Engineer: The target is a RusA family crossover junction endodeoxyribonuclease from the Bacillus cereus group.
Target sequence: MVRHFVVPGRAQAKQRPRLYRGVAYTPQATKDYEAKMRNEYVEAYENEDPLQGDLTVTVRVYFNKKNHGDLDNYVKTLDGLNKVAWVDDKQIKEIHAFLVIDKTVEERMEITISPLQ
Starting nanobody sequence: QVQLVETGGGLVQAGGSLRLSCAASGRGVSLKPIAWFRQAPGTEREFVALIYDFGVTEYADSVKGRFVISRDNDKNMAYLQMNSLKSEDTAIYYCGALDPNNRKGPRSPGAKYYWGQGTQVTVSS
Every structure and binding outcome we discuss is the output of a structure prediction model, not a laboratory measurement.

Engineer: Counting residues sequentially along each chain, characterise the effect of R103L, in the binder's third variable loop, CDR3, on binding to the target.

Analyst: Binding is predicted to suffer badly, so the start remains the running best. There, the binder's R103 packs against the target's P8 and forms a salt bridge with the target's E40. For L103 the model settles on no reliable pose, so its new contacts can't be read. Leucine is smaller and uncharged, so it cannot replace that salt bridge, which may be part of the problem.

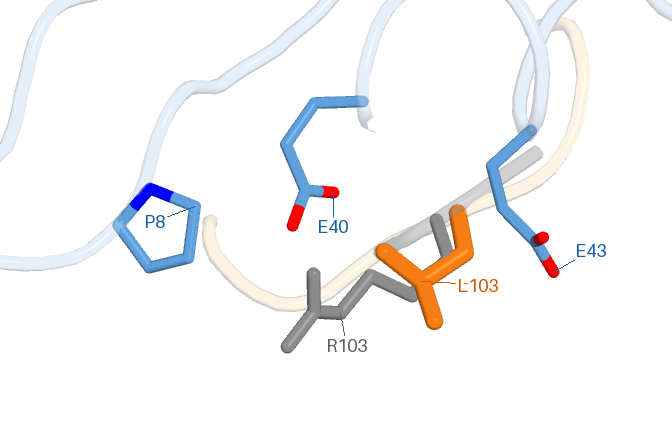
Close-up of R103L laid onto the earlier design's pose, with the old side chain gray, the new one orange and the target's P8, E40 and E43 blue. Here and below, any dashes link polar atoms that lie close in one sampled model; the text counts only contacts that most of the models share.

Engineer: If N101S went into the binder, also in CDR3, would the complex with the target be more or less stable?

Analyst: More stable, by prediction. The swap is kept, and the running best now carries S101. The contacts don't say why: neither the asparagine nor the serine holds a steady contact with the target. Serine is smaller and still polar, but linking that to the gain would be guesswork.

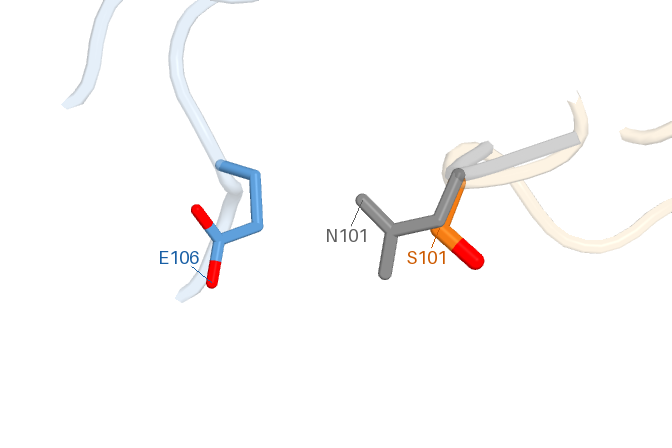
Close-up of N101S, with the target's E106 drawn.

Engineer: Were the binder to carry E58F, in the second variable loop, CDR2, how would it fare against the target relative to the running best?

Analyst: Likely far worse, according to the model, so E58 stays. In the running best, that glutamate packs against the target's V2. With phenylalanine there, the model gives no pose it trusts. The swap trades a negative charge for a bulky aromatic ring, and either change could be to blame. No target partner for the charge shows up in the contacts, so the reason remains open.

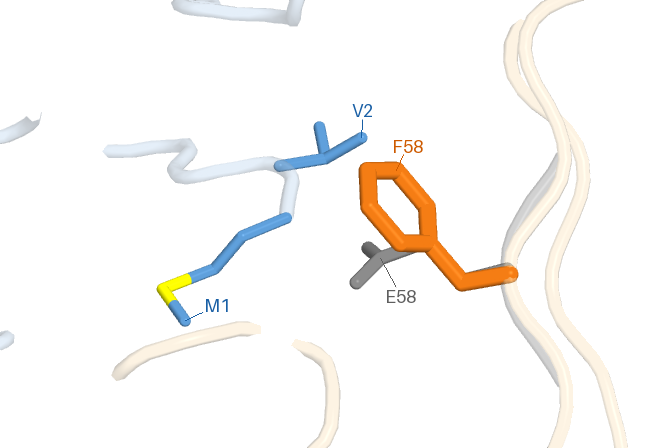
Close-up of E58F laid onto the earlier design's pose, with the target's M1 and V2 drawn.

Engineer: Would the G28L variant, changed in the first variable loop, CDR1, bind the target weaker than the running best, or stronger?

Analyst: Probably neither; the two are predicted to be roughly equal, and G28 is retained. Glycine has no side chain to offer and makes no steady contact with the target. L28 does reach it, packing against the target's D102, while the binder's R103 regains packing on the target's P8. A nonpolar side chain beside an acid may gain little, which would fit the flat result.

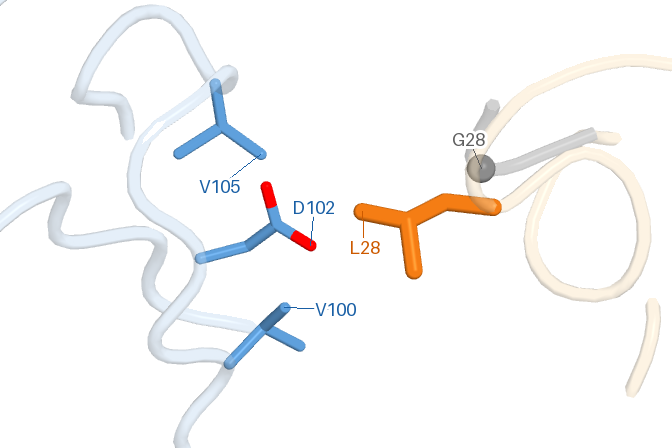
Close-up of G28L, with the target's V100, D102 and V105 drawn.

Engineer: The next mutant has two swaps, L31Q in CDR1 and P106D in CDR3. Is the pair deleterious to binding of the target?

Analyst: Yes, strongly deleterious in the model's view, and neither swap is carried forward. Before the change, L31 only grazes the target's R60, Y62 and V100, while P106 packs against the target's H4. Afterwards there is no dependable pose to compare. Both swaps put polar or charged groups where nonpolar ones sat, which may be costly, but this mutant can't show which one does the harm.

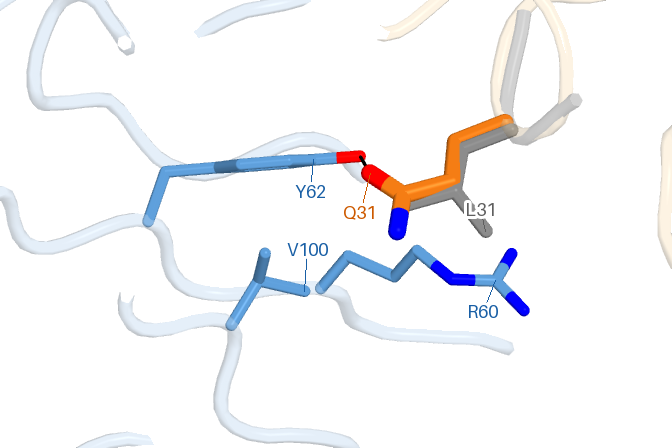
Close-up of L31Q from the double mutant, with the target's R60, Y62 and V100 drawn.

Engineer: Back to position 103 in CDR3. Any binding penalty from R103E?

Analyst: Yes, a large penalty is predicted, and R103 stays. In the running best, the arginine forms a salt bridge with the target's E40. Glutamate reverses the charge, and the model finds no convincing pose for it. The likely reason is repulsion: a negative side chain would face a negative residue on the target.

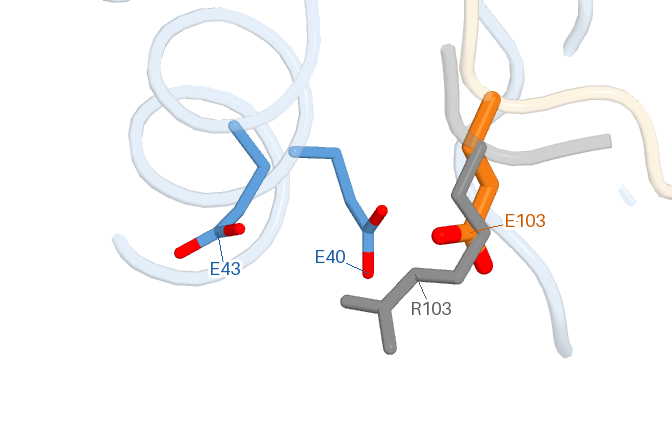
Close-up of R103E, with the target's E40 and E43 drawn.

Engineer: Characterise the effect of E58D, in CDR2, on binding to the target.

Analyst: Binding is predicted to improve, so D58 joins S101 in the running best. Aspartate keeps the negative charge on a shorter side chain, and it still packs against the target's V2. Elsewhere, the binder's R27 loses its salt bridge with the target's D102 and its hydrogen bond to the target's T104. Those losses would argue against a gain, so the contacts leave this result unexplained.

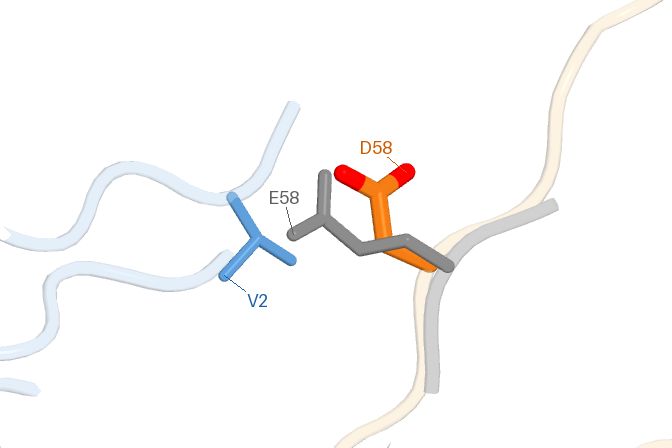
Close-up of E58D, with the target's V2 drawn.

Engineer: If F54V in CDR2 and L98I in CDR3 went into the binder together, would the complex with the target be more or less stable?

Analyst: Much less stable, the model expects, and both swaps are dropped. F54 packs against the target's T58 and T112, whereas L98 only brushes the target's H4. The mutant has no trustworthy pose. Valine is smaller than phenylalanine and has no aromatic ring, so lost packing at 54 is a plausible cause, but L98I came along with it and the two effects can't be separated.

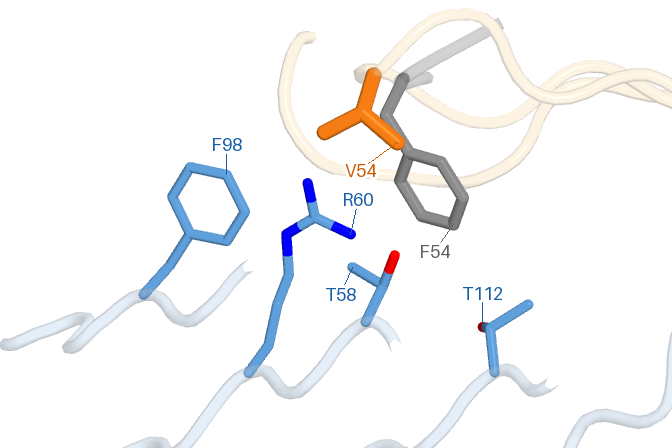
Close-up of F54V from the double mutant, with the target's T58, R60, F98 and T112 drawn.

Engineer: Were the binder to carry P100Q and G105W, both in CDR3, how would it fare against the target relative to the running best?

Analyst: Likely far worse, on the model's reckoning, so P100 and G105 both stay. P100 packs against the target's R108. Q100 keeps that packing, adds the target's E106 and makes a hydrogen bond to R108. G105 shares a backbone-to-backbone hydrogen bond with the target's A44. W105 packs against the target's Y45 instead, and the binder's L31 gains packing on the target's Y62. The new contacts look favourable, so they don't account for the drop. Tryptophan's bulk in place of glycine, along with the lost backbone bond, may contribute, but the swaps were not tested apart.

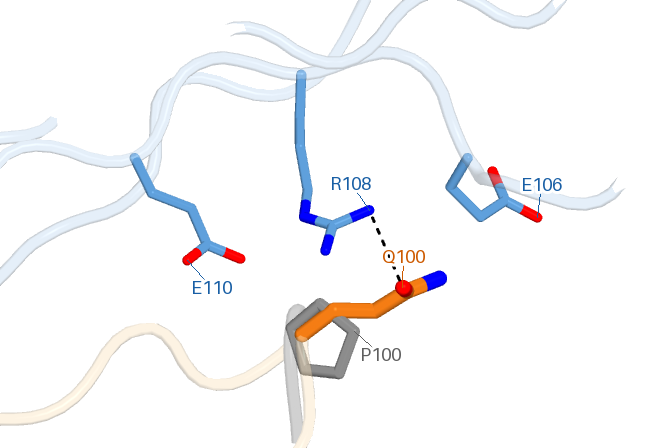
Close-up of P100Q from the double mutant, with the target's E106, R108 and E110 drawn.

Engineer: Would the P33I variant, in CDR1, bind the target weaker than the running best, or stronger?

Analyst: Weaker, most likely, and by a wide margin in the prediction. P33 stays. It has only a marginal contact with the target's H4, and the model cannot place the isoleucine mutant with confidence. Both side chains are nonpolar, so neither polarity nor the slight original contact explains so large a loss.

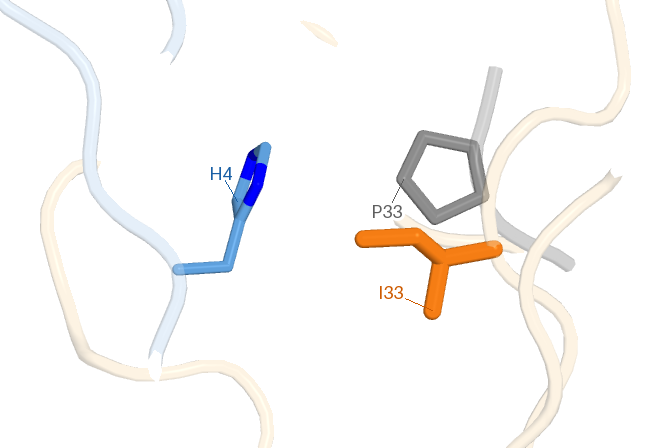
Close-up of P33I, with the target's H4 drawn.

Engineer: Now a CDR3 pair, P100M with R103V. Is it deleterious to binding of the target?

Analyst: Yes, severely so by prediction, and the running best is unchanged. In it, P100 packs against the target's R108, while R103 forms a salt bridge with the target's E40 and also packs against the target's E43. No reliable pose emerges for the mutant. Valine is small and uncharged, so it can't replace the arginine's salt bridge. That could explain some of the loss, but P100M may contribute too.

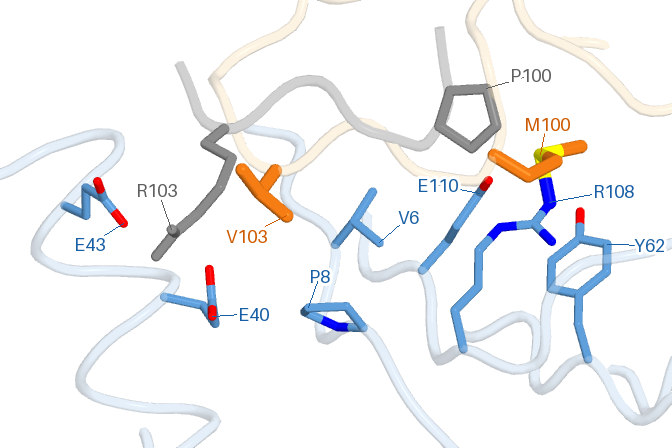
Close-up of R103V and P100M, with the target's V6, P8, E40, E43, Y62, R108 and E110 drawn.

Engineer: G28L returns, this time alongside Y52F in CDR2. Any binding penalty from the pair?

Analyst: None; it's a predicted bonus, and both swaps enter the running best. L28 packs against the target's D102, where glycine had no steady contact. F52 keeps all the packing Y52 had, on the target's V2, H4 and T112, so the tyrosine's hydroxyl seems dispensable. The binder's R27 regains its salt bridge with the target's D102 and its hydrogen bond to the target's T104, and L31 packs against the target's V100. Those recovered contacts may explain the gain. G28L alone was roughly neutral, but that was before E58D, so the credit can't be assigned to Y52F.

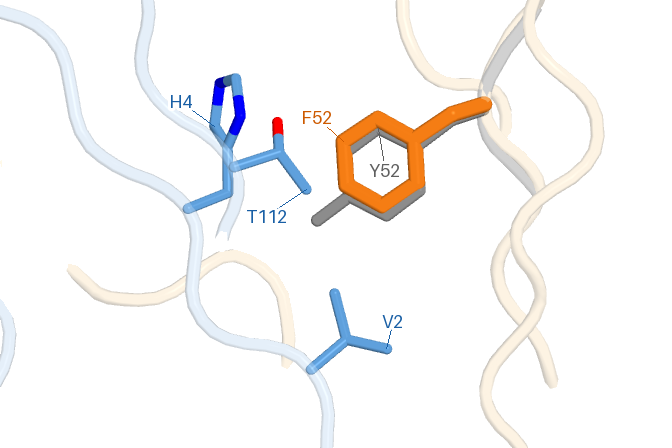
Close-up of Y52F from the double mutant, with the target's V2, H4 and T112 drawn.

Engineer: Characterise the effect of F54Y, in CDR2, on binding to the target.

Analyst: Binding is predicted to be essentially unaltered, so F54 is kept. The phenylalanine packs against the target's T58 and T112. Tyrosine still packs against T58 and makes a hydrogen bond to T112. Meanwhile the binder's L31 loses its packing on the target's R60, and V56 loses its packing on the target's S114. Tyrosine preserves the aromatic ring and adds a polar group, so its new bond may roughly offset what is lost nearby.

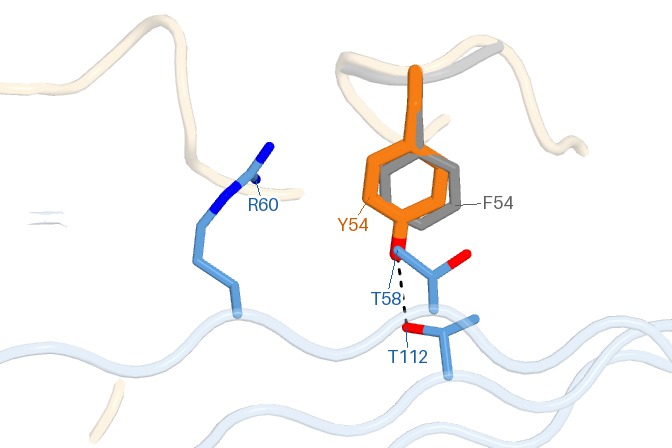
Close-up of F54Y, with the target's T58, R60 and T112 drawn.

Engineer: If P106R went into the binder, in CDR3, would the complex with the target be more or less stable?

Analyst: Far less stable, the model predicts, and P106 stays. The proline packs against the target's H4, and the arginine mutant yields no pose worth trusting. This time position 106 is tested alone. A long, positively charged side chain probably makes a poor substitute for a compact nonpolar one here.

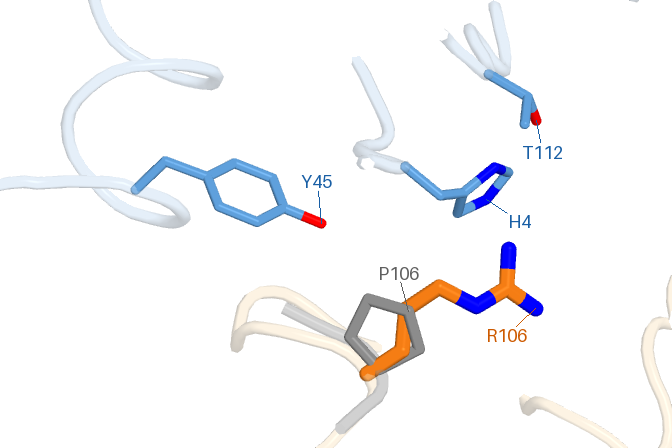
Close-up of P106R, with the target's H4, Y45 and T112 drawn.

Engineer: Were the binder to carry L31I, in CDR1, how would it fare against the target relative to the running best?

Analyst: Likely on par, by prediction, so L31 remains. Leucine packs against the target's R60 and V100; isoleucine packs against R60 and Y62. The two side chains are alike in size and both nonpolar, so exchanging one neighbour for another plausibly changes little.

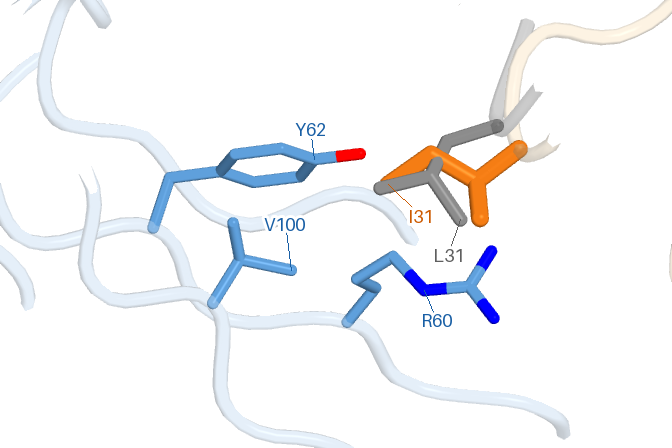
Close-up of L31I, with the target's R60, Y62 and V100 drawn.

Engineer: Would the V56G variant, in CDR2, bind the target weaker than the running best, or stronger?

Analyst: Weaker, most likely, with a large predicted drop. V56 stays. The valine packs against the target's V2 and S114, and glycine keeps no steady contact with either. With no side chain, it has nothing to fill that nonpolar role, which probably accounts for at least part of the loss.

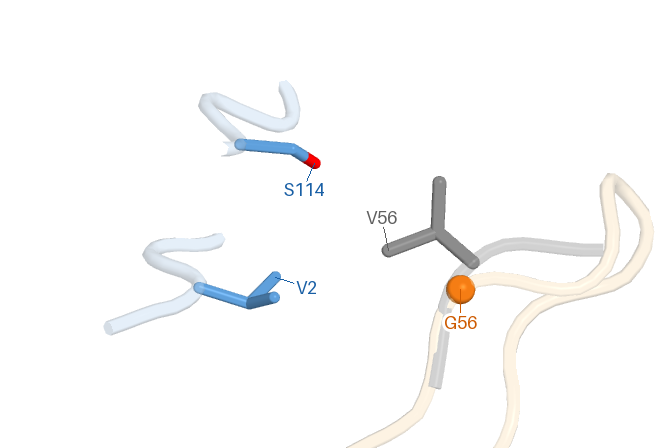
Close-up of V56G, with the target's V2 and S114 drawn.

Engineer: Is F54P, in CDR2, deleterious to binding of the target?

Analyst: Yes, plainly deleterious by prediction, and F54 stays. Its packing on the target's T58 and T112 disappears, and P54 finds no steady contact in exchange. The binder's L31 also loses the target's R60, and V56 loses the target's S114. Proline is smaller and not aromatic, so it probably can't cover the surface that phenylalanine does.

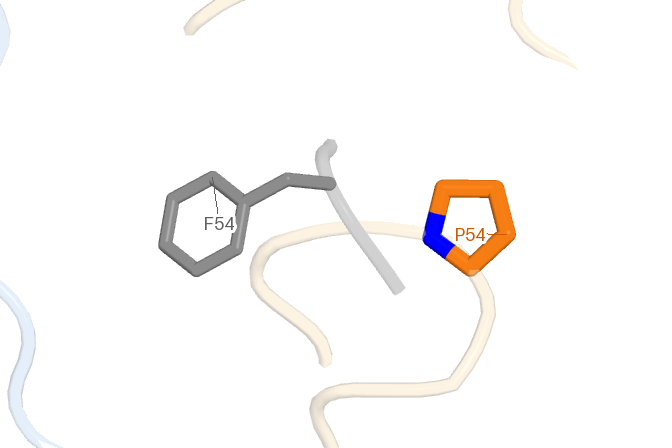
Close-up of F54P, with the old binder laid onto the new pose; no target residue is close enough to be drawn.

Engineer: One more at position 103 in CDR3. Any binding penalty from R103F?

Analyst: None, and no bonus either, as far as the model can tell, so R103 is retained. The arginine's salt bridge with the target's E40 goes, and F103 packs against the target's E43 instead. Losing the salt bridge is therefore not decisive in itself. The large aromatic side chain may compensate through packing, as the smaller leucine and valine perhaps could not.

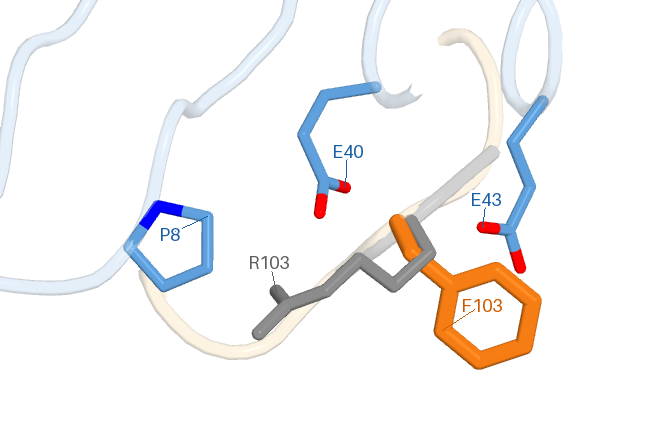
Close-up of R103F, with the target's P8, E40 and E43 drawn.

Engineer: Which design finishes as the overall best?

Analyst: The G28L and Y52F mutant, which also carries the earlier N101S and E58D. It is predicted to bind far better than the start.
Final nanobody sequence: QVQLVETGGGLVQAGGSLRLSCAASGRLVSLKPIAWFRQAPGTEREFVALIFDFGVTDYADSVKGRFVISRDNDKNMAYLQMNSLKSEDTAIYYCGALDPSNRKGPRSPGAKYYWGQGTQVTVSS

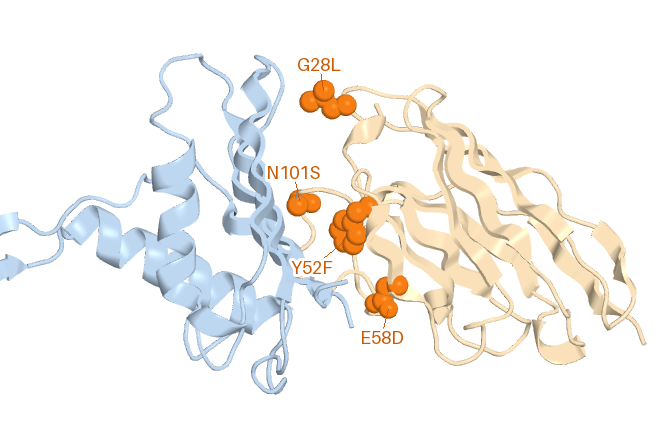
The whole final complex, with the target pale blue, the binder pale orange and the side chains that differ from the start shown as orange spheres.

Engineer: So what does this target want from a binder?

Analyst: The predictions favor a mostly nonpolar CDR2 surface, flanked by well-placed charges. Position 52 suits an aromatic ring against the target's V2, H4 and T112; phenylalanine works there, though its own contribution is unproven. Position 54 wants phenylalanine or tyrosine against T58 and T112. Proline is worse, and valine failed only in company with L98I. Position 56 needs a real side chain such as valine on V2 and S114, not glycine. Position 58 favors a short acid: aspartate beats glutamate, and phenylalanine fares badly, for reasons the contacts don't reveal.

In CDR3, position 103 calls for a large side chain, either arginine paired with the target's E40 or phenylalanine packed on E43. Avoid glutamate and leucine; valine is also suspect, though it was tested only with P100M. Keep proline at 106 against H4, since arginine there is heavily penalised and aspartate failed as part of a pair. Serine is preferred to asparagine at 101, without a visible reason. Changes at 100 and 105 failed only in combinations, so keeping proline and glycine there is the cautious choice.

In CDR1, leucine and isoleucine are interchangeable at 31, while glutamine is doubtful because it was tested only with P106D. Proline at 33 should stay, even though its contact is slight. Leucine at 28 is acceptable, and it belongs to the pair that brought the last gain. Two charged residues were never varied but look worth keeping in the final model: R27, which pairs with the target's D102 and hydrogen-bonds to T104, and D53, which pairs with R60. The binder's K32 sits near the target's R108, a like charge that may be a weakness, though no mutant tests it.